Student: How does a binder grip a site where greasy side chains such as Phe15, Ile19 and Ile48 lie among so many positively charged lysines? The target is the ribonuclease P protein component from Candidatus Woesebacteria, and the binder is a nanobody, numbered sequentially along its chain.

Target: MTLGRQFTLKKTTEFKEVIKNGKKLNSDSFIFYYLKSADQSNSRFGFIISKKVSNKASLRNRSKRAMSEAVRRIAFTIENPVDCVFVAKSDIIKKYTSDLIHETESIFEKAKLVSK

Starting nanobody: QVQLVESGGGVVQPGRSLRLSCAASGSISDIFTMGWYRQAPGKQRELVASINVFNDDTNYADSVKGRFTISRDNSKNTMYLQMNSLKPEDTAVYYCYARLLRISGGLSEGDTEYWGQGTQVTVSS

Modelled complex:
């Protein structure tokens, strides 16, 4: 078993549950949806990055990797298990990884998913 | 795998209304976004309105806010664009659009896009 798989949303129905029933916060690079779950032992994450954001797979993959790093850095500070979906906006391809880390930290604080 | 069929276009006078319909069929369970784009002669295709089919959140171009309303009927897999107070500047071919999710390991891949054939809307006196 890989550590990363237990932290990912795997099915369209799981993405739908978070987007339909979760709370929504806007950010510059993404829309953030989150849904607290009593039945999960750990937080799970999903990313949606469409071709409308960029036609270049390399830029989309770079953004996915940057978001994965941002999430990895904050995941252990999340107080209670939560399912999260990030829906990328067009500005995401212009951002450095450090910008996305800061943005993700700020959105988790705004959502009150972490201390401080 | 998804087919989109538009209807409701036509010729109308300024200030009048039209309602466009888009019926979706095929493998529709993974549709994440539906919407309308338009293209006037000599111009680039532009987003008019979109709706997130998971939570019904909507988005509108500034040029149509307050005049156009996007909605859908889940039971008929049909999306609508109500166009009120039409102006000559709204003259264009209107295209229905759908974007599907494909999930692999918690990430969507680049989405699969489907487009309708388009329906002409002409606003003229």
């Amino acid at each position: 078993m890989t550590l990363g798989r237990q932290f990912t949303l795997k099915k369209t129905t799981e993405f739908k549950e978070v987007i339909k029933n979760g709370k929504k916060l806007n950010s510059d690079s993404f829309i953030f949806y989150y849904l607290k779950s009593a039945d999960q032992s750990n937080s799970r994450f999903g990313f949606i990055i469409s071709k409308k954001v960029s036609n270049k797979a390399s830029l989309r993959n770079r953004s996915k990797r940057a978001m994965s790093e941002a999430v990895r850095r904050i995941a252990f500070t999340i107080e209670n298990p939560v399912d999260c979906v990030f829906v990328a906006k067009s500005d995401i391809i212009k951002k450095y990884t450090s910008d996305l880390i800061h943005e993700t930290e700020s959105i988790f604080e705004k959502a009150k998913l972490v201390s401080k | 795998q998804v087919q989109l069929v538009e209807s409701g276009g036509g010729v109308v006078q300024p200030g009048r209304s039209l309602r466009l319909s888009c019926a979706a069929s095929g493998s529709i369970s993974d549709i994440f976004t539906m919407g309308w784009y338009r293209q006037a002669p000599g111009k680039q295709r532009e987003l008019v309105a979109s709706i997130n089919v998971f939570n019904d959140d909507t988005n509108y171009a500034d040029s149509v806010k307050g005049r156009f309303t996007i909605s859908r009927d889940n039971s008929k897999n049909t999306m609508y664009l109500q166009m009120n107070s039409l102006k000559p500047e709204d003259t264009a071919v209107y295209y229905c659009y759908a974007r599907l999710l494909r999930i692999s390991g918690g990430l969507s891949e680049g989405d699969t896009e489907y487009w309708g054939q388009g329906t002409q809307v002409t606003v003229s006196s």

Tutor: It has to cover nonpolar surface without stranding charges or backbone groups that water would otherwise satisfy. All structures and binding outcomes here come from computation, not measurement.

Student: The starting design is the current lead. What does the first round, F32N+D57E, do?

Tutor: It is a predicted loss. The binder's Phe32, in CDR1, rests against target Ile19 and Ile48, while its Asp57, in CDR2, forms a salt bridge with Lys24. The variant cannot be placed reliably, and neither swap can be blamed alone.

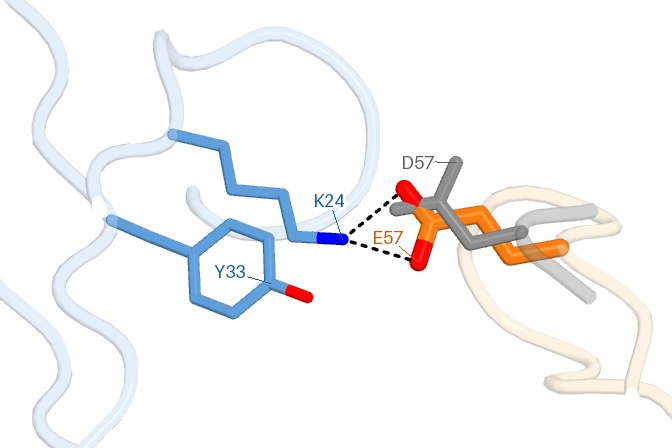
D57E is shown near Lys24 and Tyr33, with the old side chain gray, the new one orange and target residues blue. The close-ups each come from a single predicted structure, whose polar contacts are dashed; the discussion ignores those that don't recur across predictions.

Student: And F54Q+G110S?

Tutor: That pair is predicted to be harmful. Phe54 in CDR2 lies against the target's helical Lys16 and Ile19, and Gly110 in CDR3 only grazes Ile49 and Lys51. Losing the ring may matter, but the variant's position is too uncertain to tell.

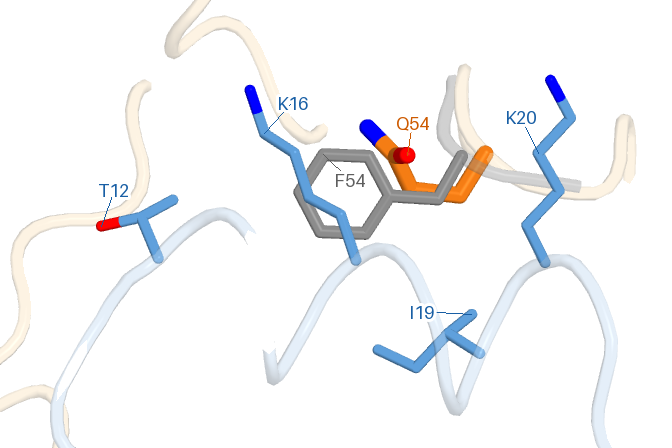
F54Q is shown with target Thr12, Lys16, Ile19 and Lys20.

Student: What about I103G, in CDR3?

Tutor: A predicted loss, with no dependable model of the complex. Ile103 nestles against target Lys10, Thr12 and Phe15. Glycine presumably leaves that surface uncovered and loosens the loop.

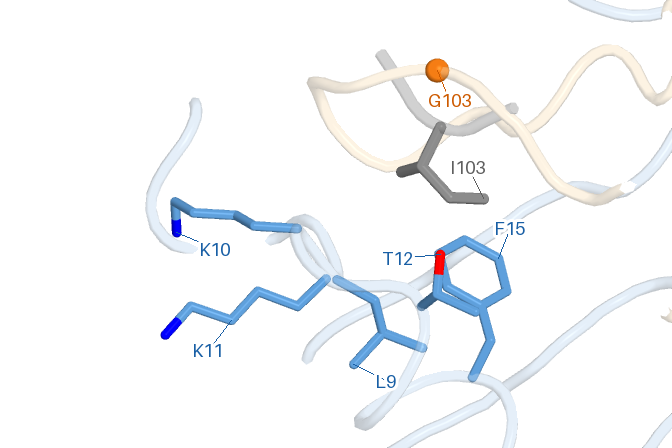
I103G is shown beside target Lys10, Thr12 and Phe15.

Student: How does G110I fare?

Tutor: It brings a predicted gain and becomes the current lead. Where glycine hardly touched, isoleucine meets target Ile48 and Ser50 and makes backbone hydrogen bonds with Ile49 and Lys51. Beta-branched residues favor extended backbones, which probably helps CDR3 pair with this strand. The gain comes even though binder Arg99 moves close to the like-charged Lys52.

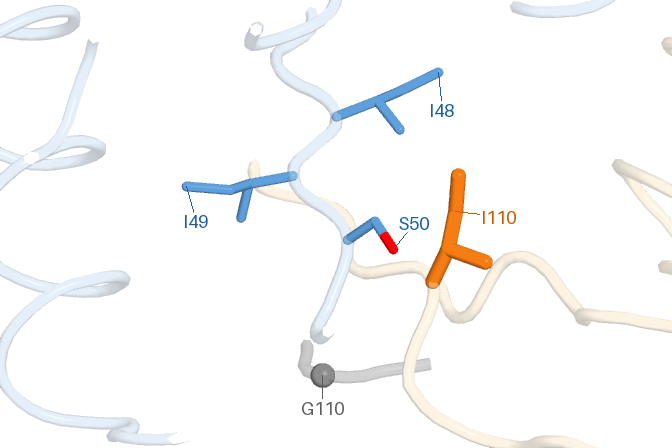
G110I is shown with target Ile48, Ile49 and Ser50, the old binder laid onto the new pose.

Student: What happens with S108D+E109P?

Tutor: A large predicted loss, leaving no trustworthy pose. In CDR3, Ser108 hydrogen-bonds backbone to backbone with target Phe47 and Ile49, and Glu109 forms salt bridges with Arg60 and Lys64. Proline removes that charge and a backbone NH, while aspartate suits strands poorly, so either could be responsible.

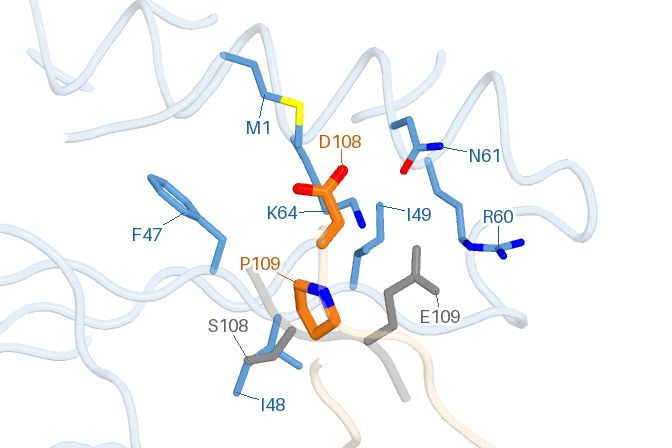
S108D+E109P is laid onto the earlier pose, near target Phe47, Ile49, Arg60 and Lys64.

Student: And F54I?

Tutor: This swap is predicted to be harmful. In the current lead, the binder's ring touches target Thr12, Phe15, Lys16 and Ile19. Isoleucine keeps the last two and adds Lys20, but gives up Thr12 and Phe15. Being hydrophobic is apparently not enough here.

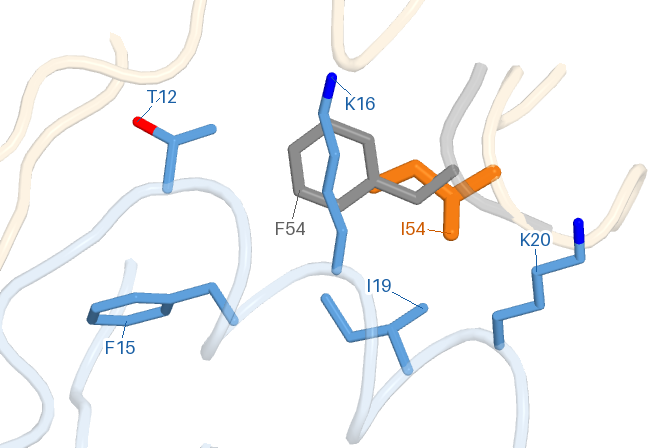
F54I is shown with target Thr12, Phe15, Lys16, Ile19 and Lys20.

Student: What comes of S108Y?

Tutor: A predicted loss. Serine's backbone bonds to target Phe47 and Ile49 disappear, and tyrosine merely brushes Phe47 and Lys64. The bulky ring probably pushes the two strands apart.

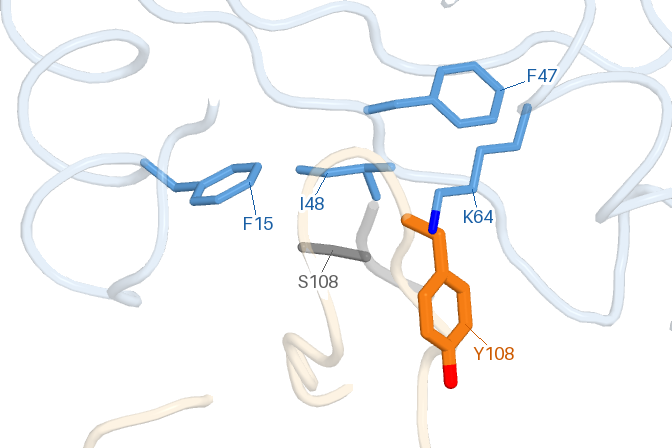
S108Y is shown with target Phe15, Phe47, Ile48 and Lys64.

Student: What about D30N, in CDR1?

Tutor: It is predicted to be harmless, though no improvement, so Asp30 stays. Both side chains hydrogen-bond to target Thr12, suggesting that this contact does not need the charge.

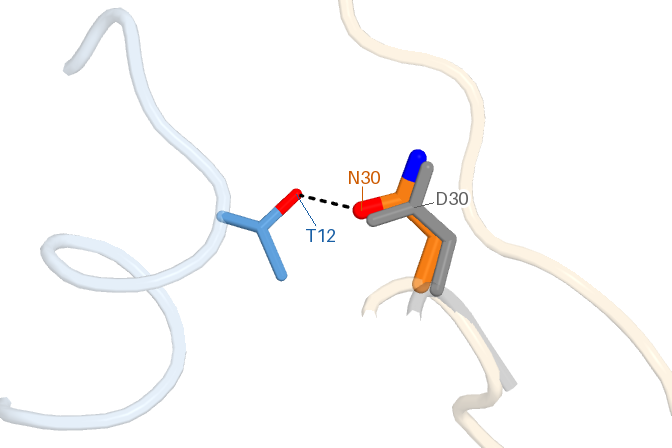
D30N is shown beside target Thr12.

Student: And F32A?

Tutor: The predicted loss is large, and the binder can no longer be positioned with confidence. A methyl group presumably cannot cover target Ile19 and Ile48 as the ring does.

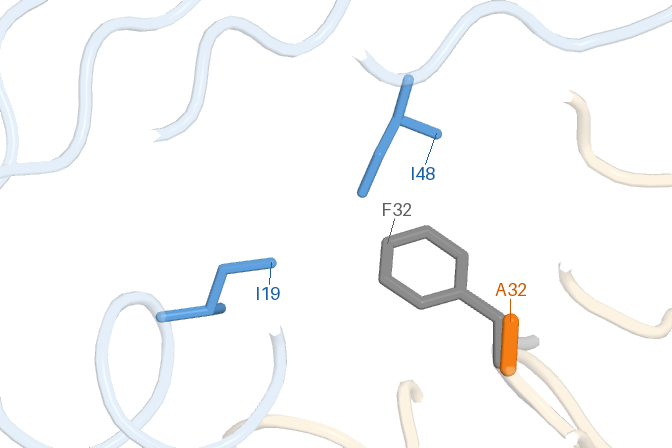
F32A is shown with target Ile19 and Ile48.

Student: How does G106T+L107I, in CDR3, turn out?

Tutor: The prediction is essentially unchanged, and the pair is not kept. Thr106 trades glycine's backbone bond to target Phe47 for contact with Thr8. Ile107 touches Phe47 and Lys64, just as leucine does.

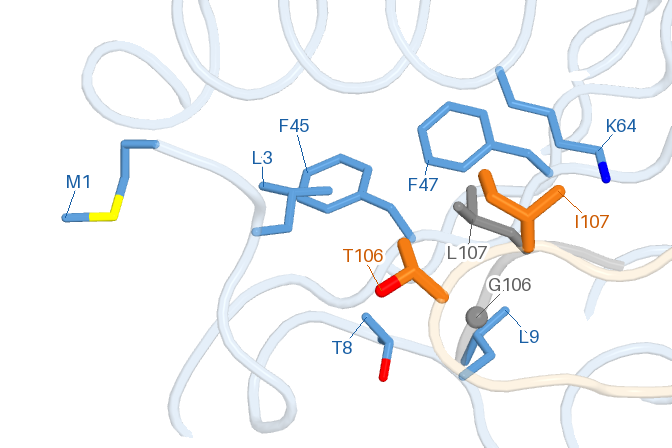
G106T+L107I is shown near target Thr8, Phe47 and Lys64.

Student: What does N55W do in CDR2?

Tutor: It is predicted to be harmful. Asparagine touches target Ile19; tryptophan keeps that contact and also reaches and hydrogen-bonds to Tyr33. However, binder Phe32 comes away from Ile19 and Ile48, so the new contacts may displace more valuable ones.

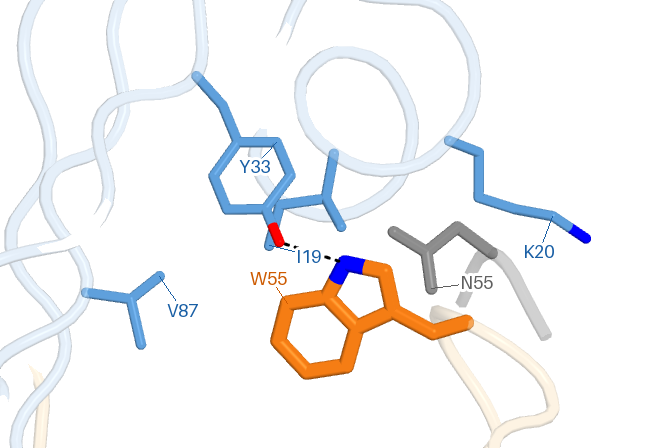
N55W is shown with target Ile19, Lys20, Tyr33 and Val87.

Student: And F54Y+N55F?

Tutor: Together they give a predicted loss. Tyr54 keeps most of the ring's contacts and hydrogen-bonds to the target's Thr12 backbone, while Phe55 extends to Tyr33 and Val87. But binder Phe32 loses Ile19, and Asp57 loses its bridge to Lys24. Bulk at 55 may again be disruptive, though this round does not isolate it.

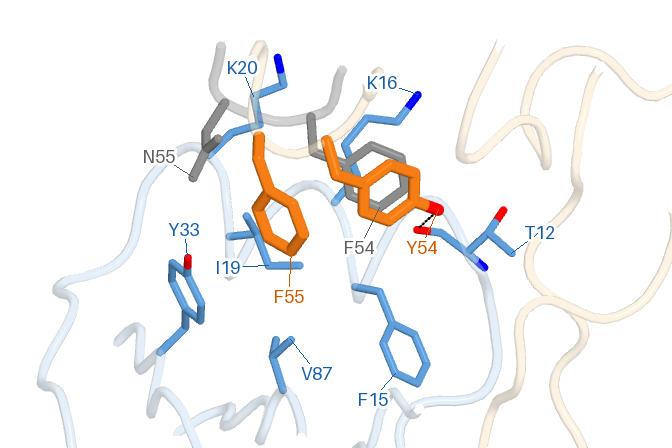
F54Y+N55F is shown near target Thr12, Phe15, Ile19, Tyr33 and Val87.

Student: What about F32Y+I103V?

Tutor: The pair is predicted to be helpful and joins the current lead. Tyr32 holds target Ile48 but lets go of Ile19, and Val103 keeps isoleucine's contacts with Lys10, Thr12 and Phe15. Elsewhere, binder Ser108 now touches Ile48, and Lys52 exchanges a hydrogen bond with framework Tyr37 for a salt bridge with binder Glu113. Neither swap can take the credit alone.

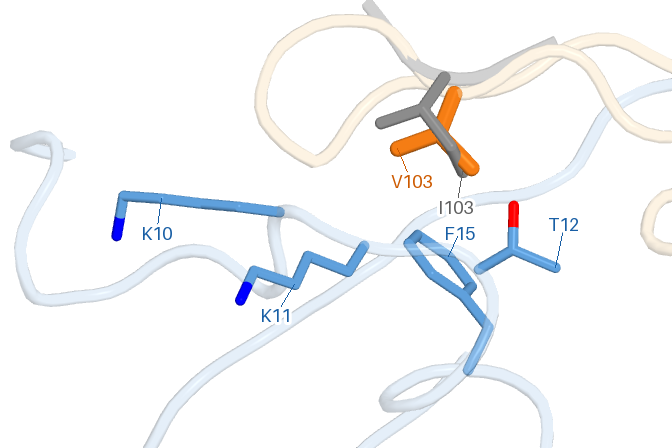
I103V is shown with target Lys10, Lys11, Thr12 and Phe15.

Student: And L107M?

Tutor: A predicted gain, so it is carried forward. Methionine touches the same target residues as leucine, Phe47 and Lys64. Its flexible, unbranched chain might fit them better, but the contacts do not explain the difference.

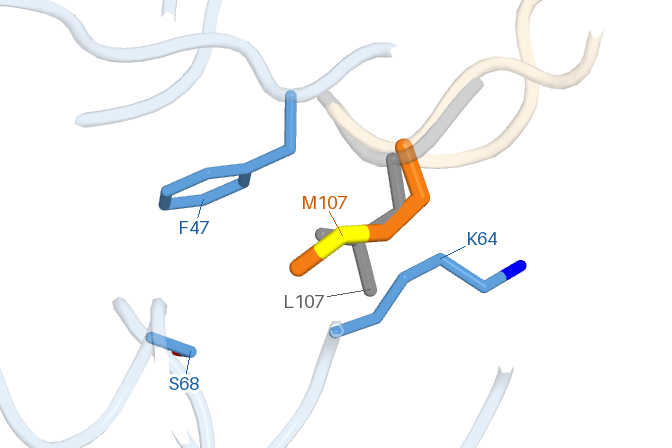
L107M is shown with target Phe47, Lys64 and Ser68.

Student: How does L101I+S108A fare?

Tutor: It is predicted to be helpful, and both swaps enter the current lead. Ile101 in CDR3 keeps target Ile48 but loses Phe15. Ala108 preserves serine's backbone bonds and its contacts with Phe15 and Ile48. Removing a hydroxyl from these greasy surroundings could help, although the two effects cannot be separated.

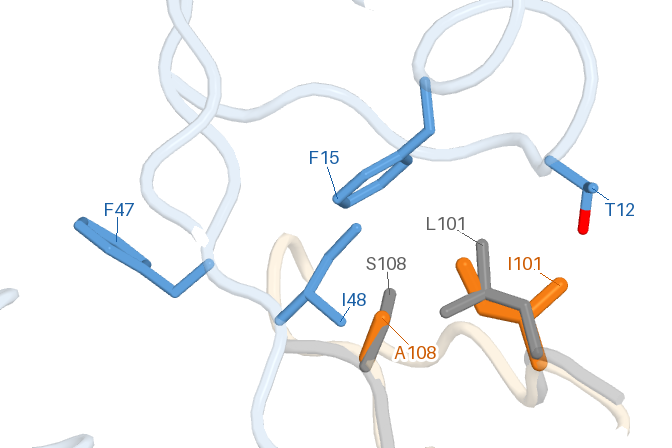
L101I+S108A is shown with target Thr12, Phe15, Phe47 and Ile48.

Student: What happens with G106W?

Tutor: It is predicted to be neutral, so glycine stays. Tryptophan spreads across target Leu3, Thr8, Phe45, Gly46, Phe47, Ser68 and Val71, keeping the backbone bond to Phe47 but losing the one to Leu9. Touching more surface does not necessarily improve a design.

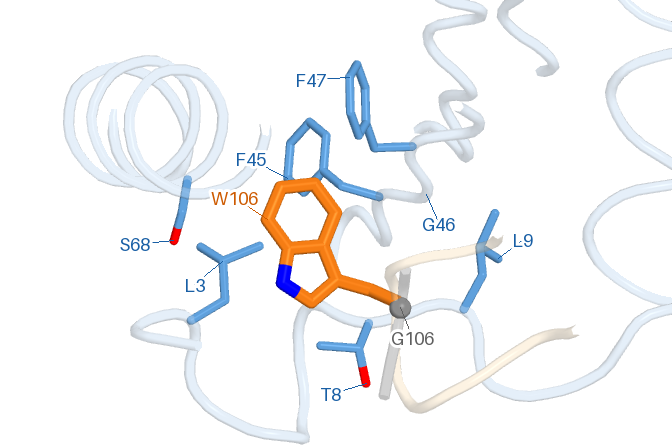
G106W is shown near target Leu3, Thr8, Phe45, Phe47 and Ser68.

Student: And F54E+I110M?

Tutor: That is a large predicted loss. Glu54 forms a salt bridge with target Lys16 but abandons Phe15 and Ile19. Met110 still touches Ile48 and Ser50, yet lacks isoleucine's backbone bonds, and binder Glu109 loses Arg60. Both the helix contact and the strand pairing suffer, so either swap could contribute.

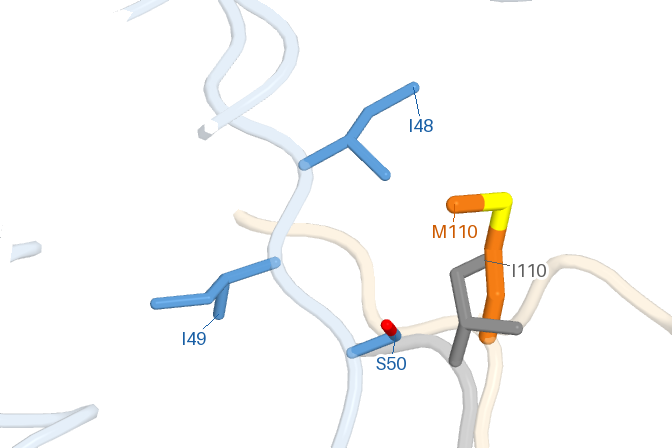
I110M is shown with target Ile48, Ile49 and Ser50.

Student: What about F54Q+A108Y?

Tutor: It is predicted to be very harmful, with no reliable placement. It removes the ring from target Phe15, Lys16 and Ile19, and puts bulk where alanine sits snugly against Phe15 and Ile48. That agrees with earlier rounds at both positions, without showing which matters more.

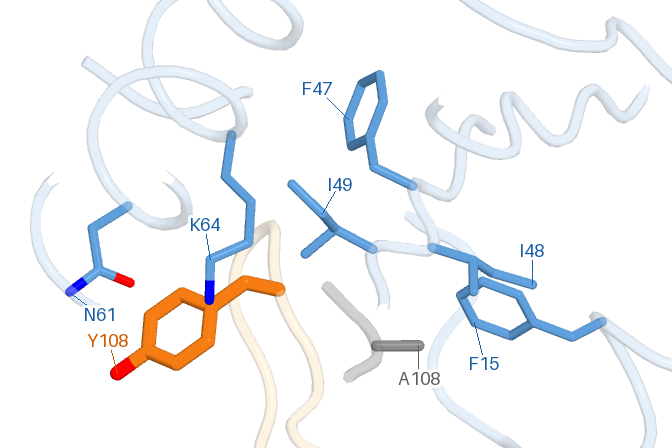
A108Y is laid onto the earlier pose, near target Phe15, Phe47, Ile48 and Ile49.

Student: Which design comes out best overall?

Tutor: The one carrying F32Y+L101I+I103V+L107M+S108A+G110I. It shows a large predicted gain over the start, and its interface is modelled with confidence.

Final nanobody: QVQLVESGGGVVQPGRSLRLSCAASGSISDIYTMGWYRQAPGKQRELVASINVFNDDTNYADSVKGRFTISRDNSKNTMYLQMNSLKPEDTAVYYCYARLIRVSGGMAEIDTEYWGQGTQVTVSS

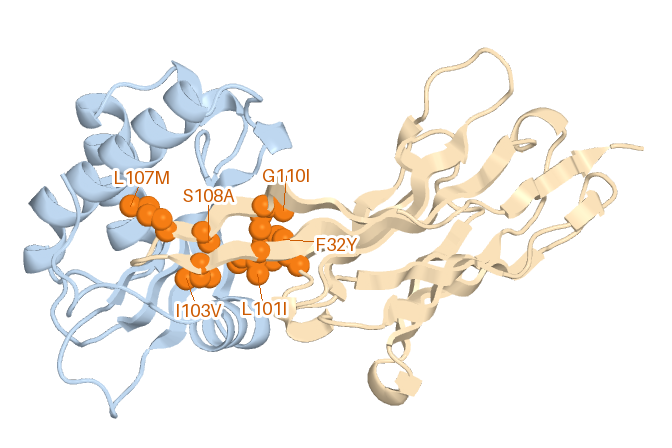
The final complex is shown with the target pale blue, the binder pale orange and the changed side chains as orange spheres.

Student: So what does this target want from a binder?

Tutor: The predictions favor a CDR3 that pairs its backbone with the target from Phe47 to Lys51. That means a small side chain at binder position 108, isoleucine at 110 and methionine at 107, with Glu109 retained beside target Arg60 and Lys64. Around this strand they favor nonpolar cover: an aromatic ring at 32 and an aliphatic side chain at 101 against Ile48, valine or isoleucine at 103 against Phe15, and phenylalanine at 54 across Phe15, Lys16 and Ile19. Binder Asp57 supplies a salt bridge to Lys24, while positions 30 and 106 appear tolerant.

The predictions argue against stripping the side chains from 32 or 103, adding bulk at 55 or 108, and giving up nonpolar contact or backbone pairing, even when a new salt bridge comes in exchange.